# Nanobody design against glutathione-dependent formaldehyde-activating enzyme

The starting design was a 113-residue nanobody that met glutathione-dependent formaldehyde-activating enzyme with all three CDRs and part of its framework. All structures and outcomes here were computed, with no measured affinities behind them.

Target sequence: MKKGSCLCGGVQYELQGDLRNSVACHCVQCRKTSGHYVSATQVGPEQLTITKDETLSWYQSSPQAQRGFCNQCGSSLFWRHEADNGAVSVMSGTLDGATGITTEKHIFVADKGDYYNIADDVPQREQ

Starting nanobody: DVQLVESGGGLVQPGGSLRLSCAASESIFSKNDNAWYRQGPGEQRELVAVIFLRGKKNYADSVKGRFTISRDNAKNMVYLLMSNLRPEDTAVYYCNRLYHGPWGQGTQVTVSS

Here is the predicted structure of the unmutated complex.
């Protein structure tokens, strides 16, 4: 079991079971919500328990997708698509302590910001 | 804190129907995603149905076409209409806000001839 939180502690959660290795997403939404790009693992709906949600807000970022964030400290924590039956992406940086996961691929590299290079050998997808 | 009470379970024959109800001590369903989960004997709890805040519904593959989740904001109730029930639907059914605990007692559904 892994635990995670936003910066101020107003959102806290637990993840049960194994975590998929993270995916680095360079899309425009991920750039704007993080100031860079995001790294996220993904879990099924039975694996996530939100234990504190006092400052949690959900933003409808597209017709079928929402982003969970802390409305007090601004931390981006979650992304989900309504067609995925409750599966949820969890921002890797909000996990507490050692995560045990590594980046398995980069996606939406066509949208990557010009202010950095991807220096690893991990597979890249344009979209 | 918010208390959730599930009701409407029982013993039914295969092919039968039940409607489960979820009541909350506070008016919370209109502001949250709501879900039904189930836990069969010796199994882990699994998500069965979700109704998102904006009203979109989604279902586990094992129940698609047979179960319908709904919400009545005026009554502060969430429902699960189950039809064409099968023995593998036998479980304790729980409602909650999506991704949240703690859990209520649940309501037992038993599908047996």
């Amino acid at each position: 079991m892994k635990k995670g939180s936003c910066l101020c502690g107003g959102v806290q959660y637990e993840l049960q079971g194994d975590l998929r290795n993270s995916v680095a997403c360079h899309c425009v939404q991920c750039r704007k919500t993080s100031g860079h790009y995001v790294s996220a693992t993904q879990v099924g709906p039975e694996q996530l328990t939100i234990t504190k949600d006092e400052t949690l807000s959900w933003y409808q970022s597209s017709p079928q997708a929402q982003r969970g964030f802390c409305n007090q400290c601004g931390s981006s924590l979650f992304w989900r698509h309504e067609a995925d039956n409750g599966a949820v992406s969890v921002m890797s940086g909000t996990l507490d302590g050692a995560t045990g996961i590594t980046t398995e691929k980069h996606i939406f590299v066509a949208d990557k910001g010009d202010y950095y290079n991807i220096a690893d050998d991990v597979p890249q997808r344009e979209q | 804190d918010v208390q959730l009470v599930e009701s409407g379970g029982g013993l039914v024959q295969p092919g039968g129907s039940l409607r489960l109800s979820c009541a909350a001590s506070e008016s919370i369903f209109s502001k949250n995603d709501n879900a039904w989960y189930r836990q069969g004997p010796g199994e882990q709890r699994e998500l069965v149905a979700v109704i998102f805040l904006r009203g979109k519904k989604n279902y586990a593959d094992s129940v698609k076409g047979r179960f319908t989740i709904s919400r009545d904001n005026a009554k502060n109730m969430v429902y699960l209409l189950m039809s064409n029930l099968r023995p593998e639907d036998t479980a304790v059914y729980y409602c909650n806000r999506l991704y949240h605990g703690p859990w209520g007692q649940g309501t037992q559904v038993t599908v047996s001839s």

Numbering runs sequentially along each chain and follows no antibody scheme. In CDR3, Y99 lay among target P45, L48, I50, W58, R80, G86 and V88, while binder R97 and H100 engaged target D53. CDR1 residue D33 formed a salt bridge with target R80. In CDR2, F52, K56 and N58 lined the target stretch from R80 to N85, and R54 reached target Q60 and P63. Framework L47 met target P45, E46 and N85. Each step made one or two replacements in the incumbent, the best design so far.

1. Y99N, in CDR3, underperformed the starting design in silico. Asparagine kept the backbone hydrogen bond with target I50 and added a bond to R80, but of the tyrosine's broad packing only the contact with L48 remained. The bond to the target G86 backbone also went. A small polar side chain probably left this largely hydrophobic pocket underfilled.

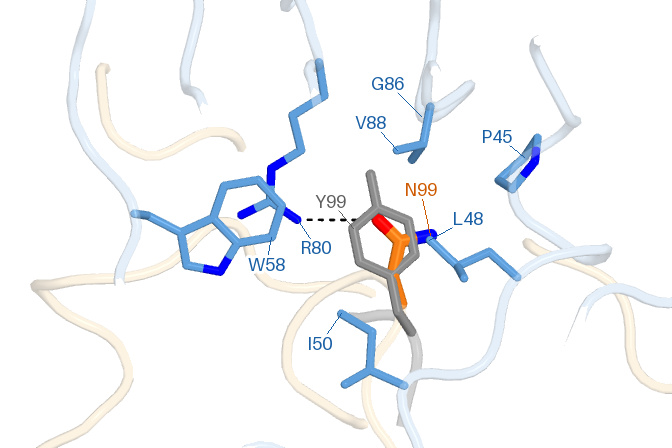
Y99N, with the old side chain in gray, the new one in orange, and target residues including L48, I50, W58 and R80 in blue. These views use one predicted model apiece and draw its polar contacts as dashes; a bond that most other predictions lack is treated as absent in the text.

2. K56T/H100Y outperformed the starting design in silico and became the incumbent. In CDR2, threonine kept the lysine's contact with target E82 and added a hydrogen bond to it. In CDR3, tyrosine preserved the histidine's contact with target I50 and bond to D53, and also lay against D53. Binder R97 lost its salt bridge, and binder R54 its packing against target Q60. Neither replacement was tested alone, so the gain belonged to the pair.

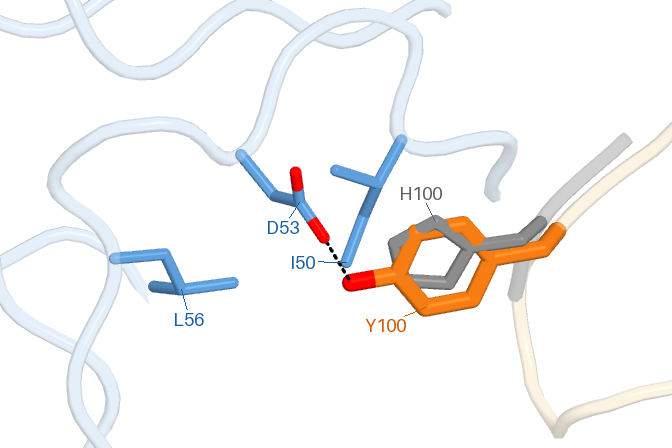
H100Y beside target I50, D53 and L56.

3. G101S, in CDR3, ran about level with the incumbent and was not kept. Glycine and serine both only grazed target T49, so the added hydroxyl apparently found nothing useful to do.

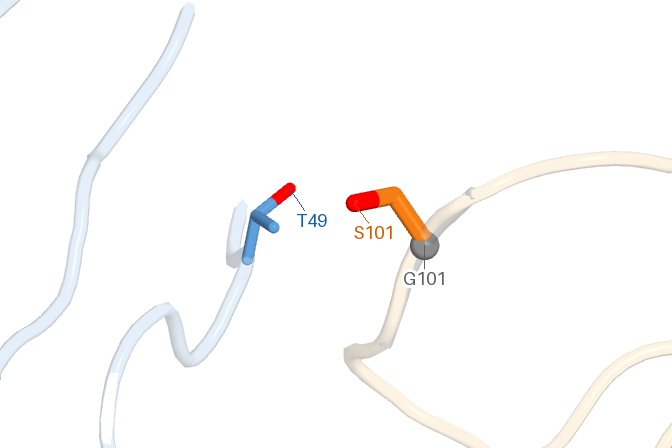
G101S near target T49.

4. With L98V, also in CDR3, the design underperformed in silico. Leucine had brushed target P45 and R80, whereas valine brushed only P45. Binder F52 lost its packing against target R80, and binder T56 against E82, suggesting that the longer leucine supported the interface indirectly.

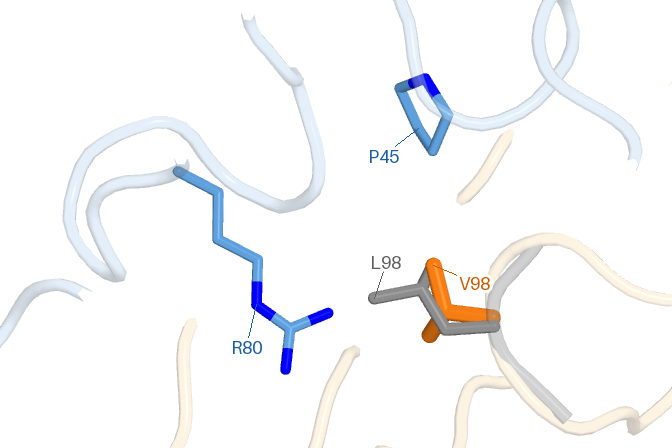
L98V with target P45 and R80.

5. The CDR2 replacement F52D underperformed by a wide margin in silico. The phenyl ring had rested against target R80 and E82; aspartate gave up both contacts and put a negative charge near E82. Binder T56 also lost hold of E82, and binder N58 of the target A83 backbone. Charge repulsion probably compounded the loss of packing.

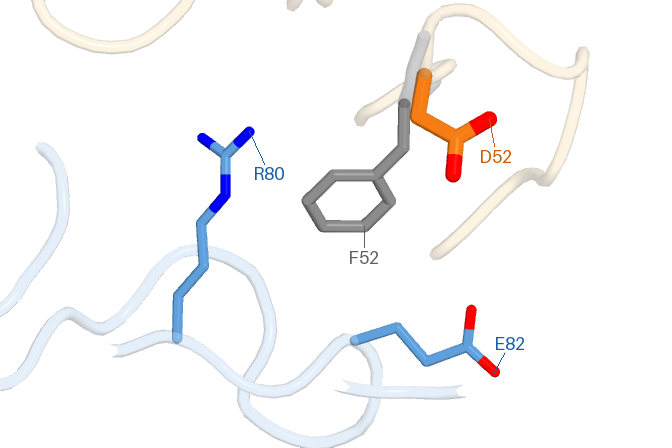
F52D beside target R80 and E82.

6. F29L/F52W underperformed the incumbent in silico. Position 29, in CDR1, made no lasting target contact with either side chain. Tryptophan still lay against target R80 and E82, but binder T56 lost its packing and binder N58 its bonds to the backbone of target E82 and A83. The larger ring may have displaced its CDR2 neighbours, though an effect of F29L could not be excluded.

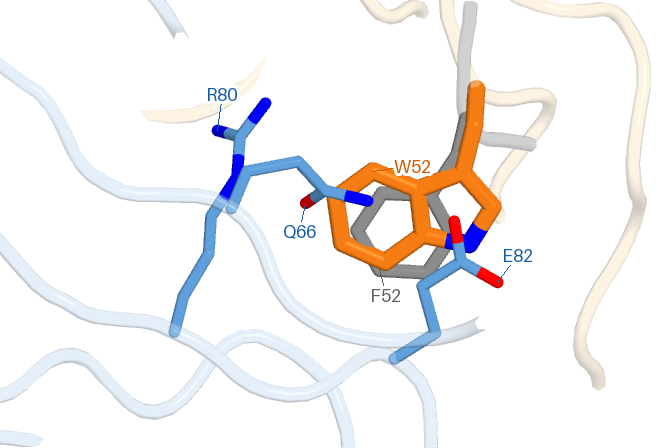
F52W with target Q66, R80 and E82.

7. Y100D underperformed heavily in silico. Tyrosine had covered target I50 and D53 and hydrogen-bonded to the latter, while aspartate held no consistent contact. A short acidic side chain seemed poorly matched to a surface combining a hydrophobic residue with another acid.

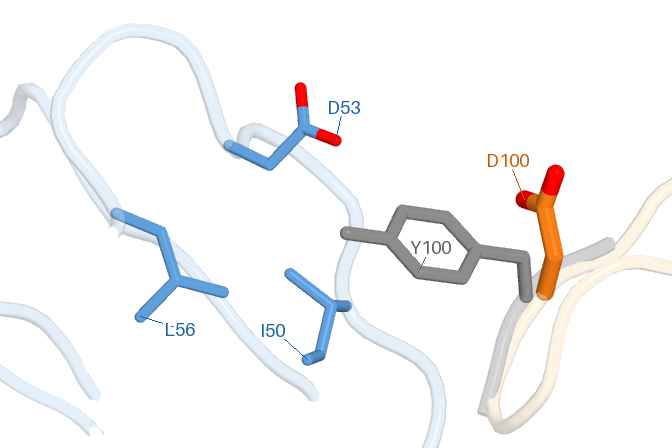
Y100D near target I50, D53 and L56.

8. In CDR2, R54Y underperformed in silico. The incumbent's arginine hydrogen-bonded to the target P63 backbone and lay along E82, forming a salt bridge. Tyrosine merely skimmed target Q60, perhaps because its rigid ring could not bring a polar group to either partner.

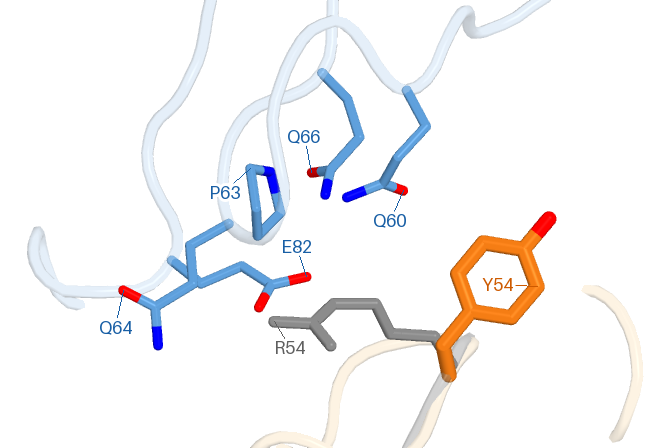
R54Y among target Q60, P63 and E82.

9. Y100L underperformed the incumbent in silico. Leucine retained the hydrophobic contact with target I50 but neither touched D53 nor bonded to it. That partial fit may explain why the setback was milder than with aspartate.

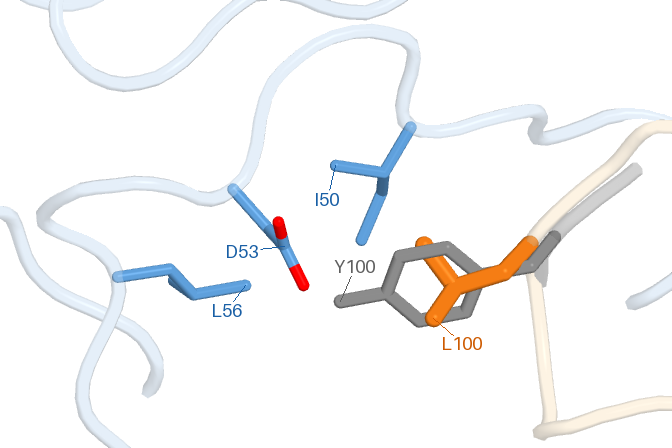
Y100L with target I50, D53 and L56.

10. F52K/L98W, spanning CDR2 and CDR3, underperformed severely in silico. The variant could not be placed reliably on the target, so its contacts could not be read. It removed the ring that had met target R80 and E82 and added bulk near P45 and R80; either change, or both, could have been responsible.

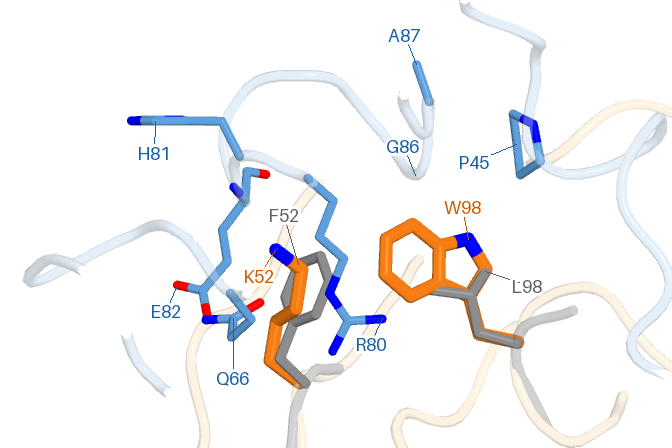
F52K/L98W laid onto the earlier design's pose, near target P45, R80, E82 and G86.

11. R54S roughly matched the incumbent in silico, and arginine stayed. Serine exchanged the salt bridge with target E82 and the bond to the P63 backbone for a hydrogen bond to E82. A positive charge therefore appeared dispensable here.

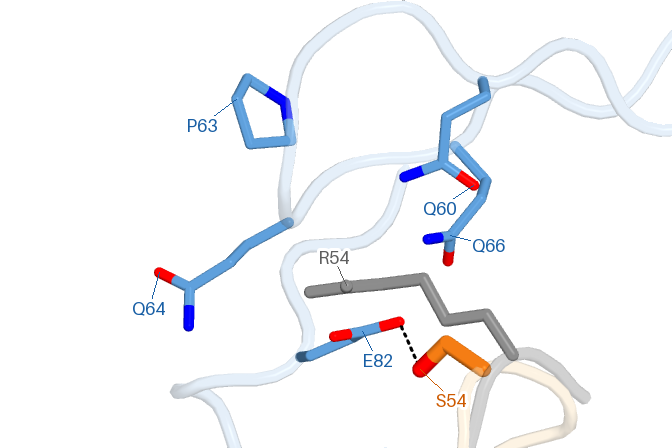
R54S near target P63, Q66 and E82.

12. The pair N58H/Y99W greatly underperformed in silico. Histidine lost the asparagine's hydrogen bonds to target E82, A83 and N85, and only just reached N85. Tryptophan preserved the pocket contacts and the backbone bond with target I50, but not the bond to G86. Binder L47 traded target N85 for E46, and binder F52 and T56 lost packing. Both replacements removed hydrogen bonds, so neither could be singled out.

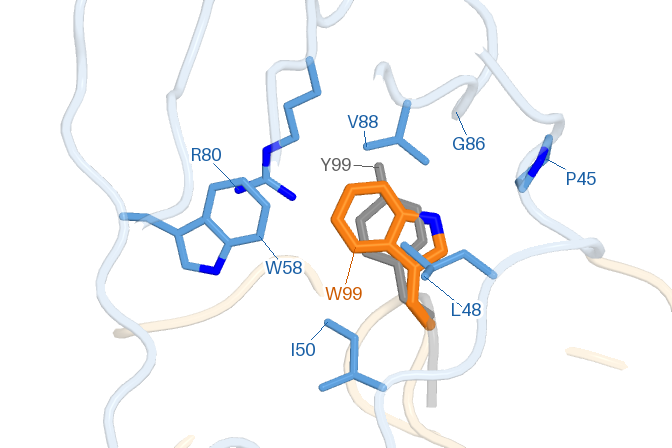
Y99W among target L48, I50, W58, R80 and G86.

13. D33Q/R54T underperformed in silico. In CDR1, glutamine still touched target R80 but could not form the salt bridge, and binder F52 slipped off R80 too. Threonine bonded to target E82 as the tolerated serine had. Losing the charge at position 33 was thus a plausible cause, though it was not isolated.

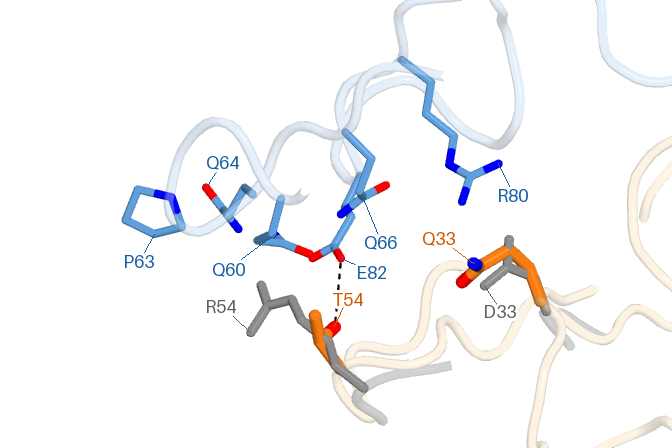
D33Q/R54T with target P63, R80 and E82.

14. Y59A, at the end of CDR2, outperformed the incumbent in silico and was carried forward with K56T/H100Y. Tyrosine had made only glancing contact with target N85, whereas alanine hydrogen-bonded to it through the binder's main chain. Removing the ring may have let the backbone settle closer to this target loop.

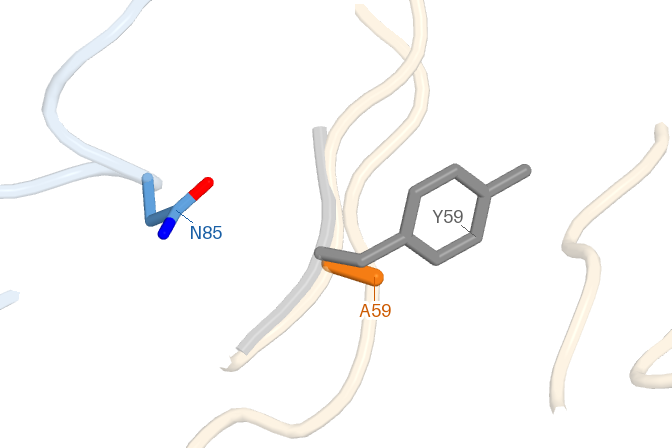
Y59A beside target N85.

15. Y99F underperformed the new incumbent by a large margin in silico. Phenylalanine kept target P45, L48, I50 and V88 but lost W58, R80 and G86, including the bond to the G86 backbone. Binder F52 also left target R80, and binder N58 lost its bond to N85. Since only a hydroxyl had been removed, that group probably held the ring in position across the pocket.

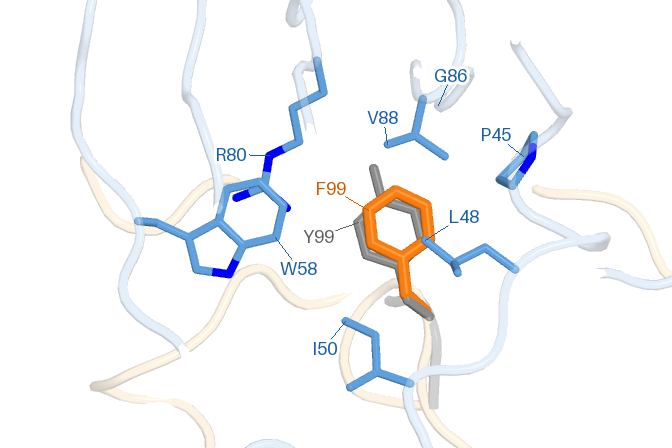
Y99F among target I50, W58, R80, G86 and V88.

16. With D33V/F52Y, the design underperformed in silico. Valine reduced the salt bridge with target R80 to a faint touch. Tyrosine kept target E82 and gained a bond to the G86 backbone, but left R80. Binder N58 lost its bond to target A83, and binder Y99 its packing against G86. The new bond apparently did not offset these losses, whichever replacement caused more harm.

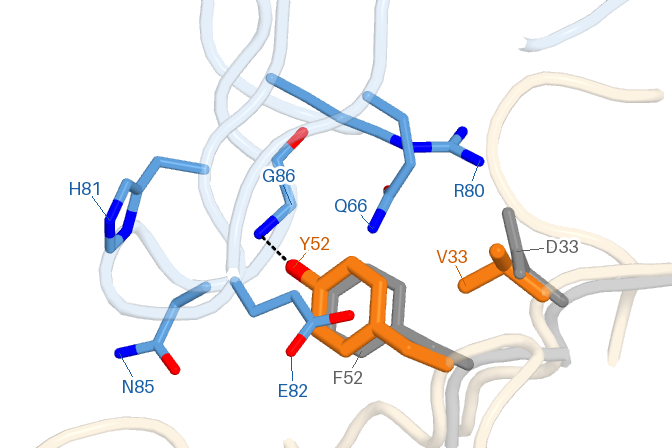
D33V/F52Y with target R80, E82 and G86.

17. V50W, in CDR2, underperformed sharply in silico. Valine had scarcely reached target N85, while tryptophan pressed against N85 and G86, and binder R97 regained its salt bridge with target D53. However, binder N58 lost its bonds to the backbone of target E82 and A83, and framework Y37 left target E46. The added bulk probably wedged apart better-matched contacts.

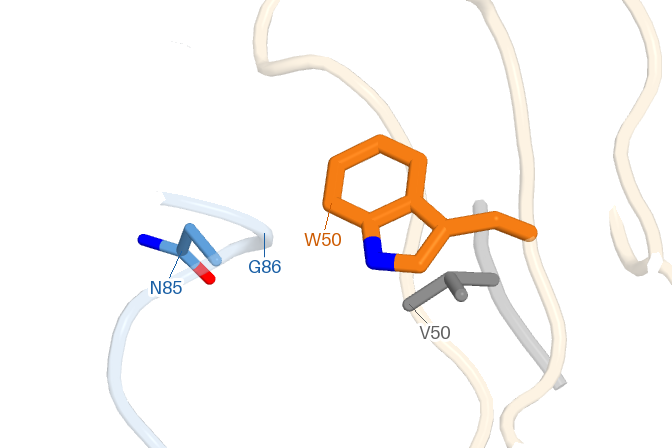
V50W beside target N85 and G86.

18. R54N underperformed the incumbent in silico. Asparagine replaced the salt bridge with target E82 and the bond to the P63 backbone with a hydrogen bond to E82. Serine had made the same exchange in the previous incumbent without evident cost, so the contacts did not explain this result.

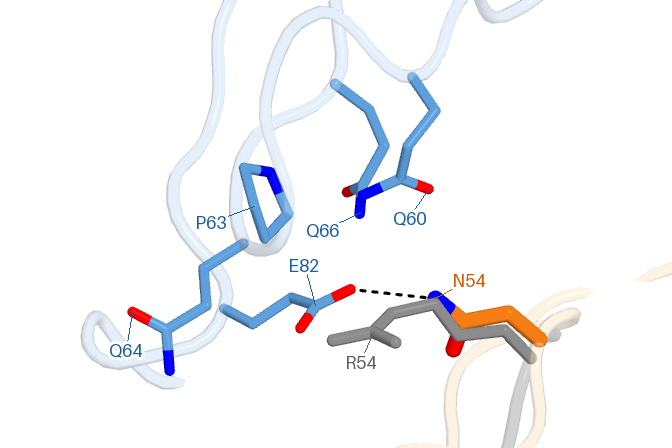
R54N near target P63, Q66 and E82.

The best design came from step 14 and carried K56T/Y59A/H100Y. It far outperformed the starting design in silico, and its interface was predicted with confidence.

Final nanobody: DVQLVESGGGLVQPGGSLRLSCAASESIFSKNDNAWYRQGPGEQRELVAVIFLRGTKNAADSVKGRFTISRDNAKNMVYLLMSNLRPEDTAVYYCNRLYYGPWGQGTQVTVSS

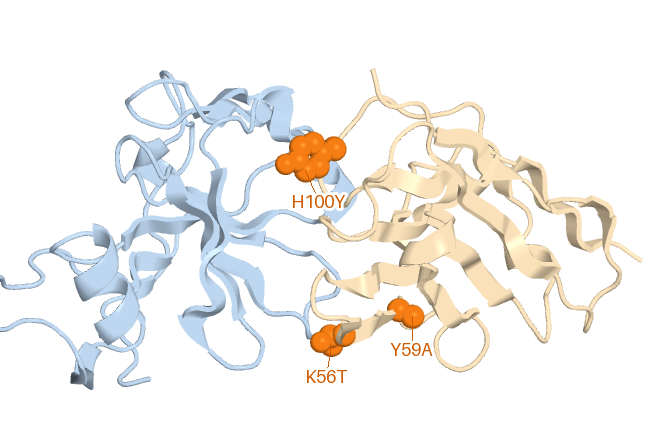
The final complex, with the target in pale blue, the binder in pale orange and the side chains of K56T/Y59A/H100Y as orange spheres.

The predictions favored an interface anchored by tyrosine at binder position 99, with its ring in the pocket around target L48, I50 and W58 and its hydroxyl reaching the G86 backbone. At position 100 they preferred tyrosine, which met both target I50 and D53, over leucine or aspartate. Around target R80 and E82 they favored phenylalanine at binder position 52 and, on evidence from paired replacements only, aspartate at 33.

Along the target loop from E82 to N85, the favored pattern was compact residues making hydrogen bonds: binder T56, N58 and the backbone of A59. Binder position 54 accepted arginine or serine but fared worse with tyrosine or asparagine, 98 preferred leucine to valine, and 101 took glycine or serine. The predictions argued most strongly against acidic side chains at binder positions 52 and 100, tryptophan's bulk at 50, and removal of the hydroxyl at 99.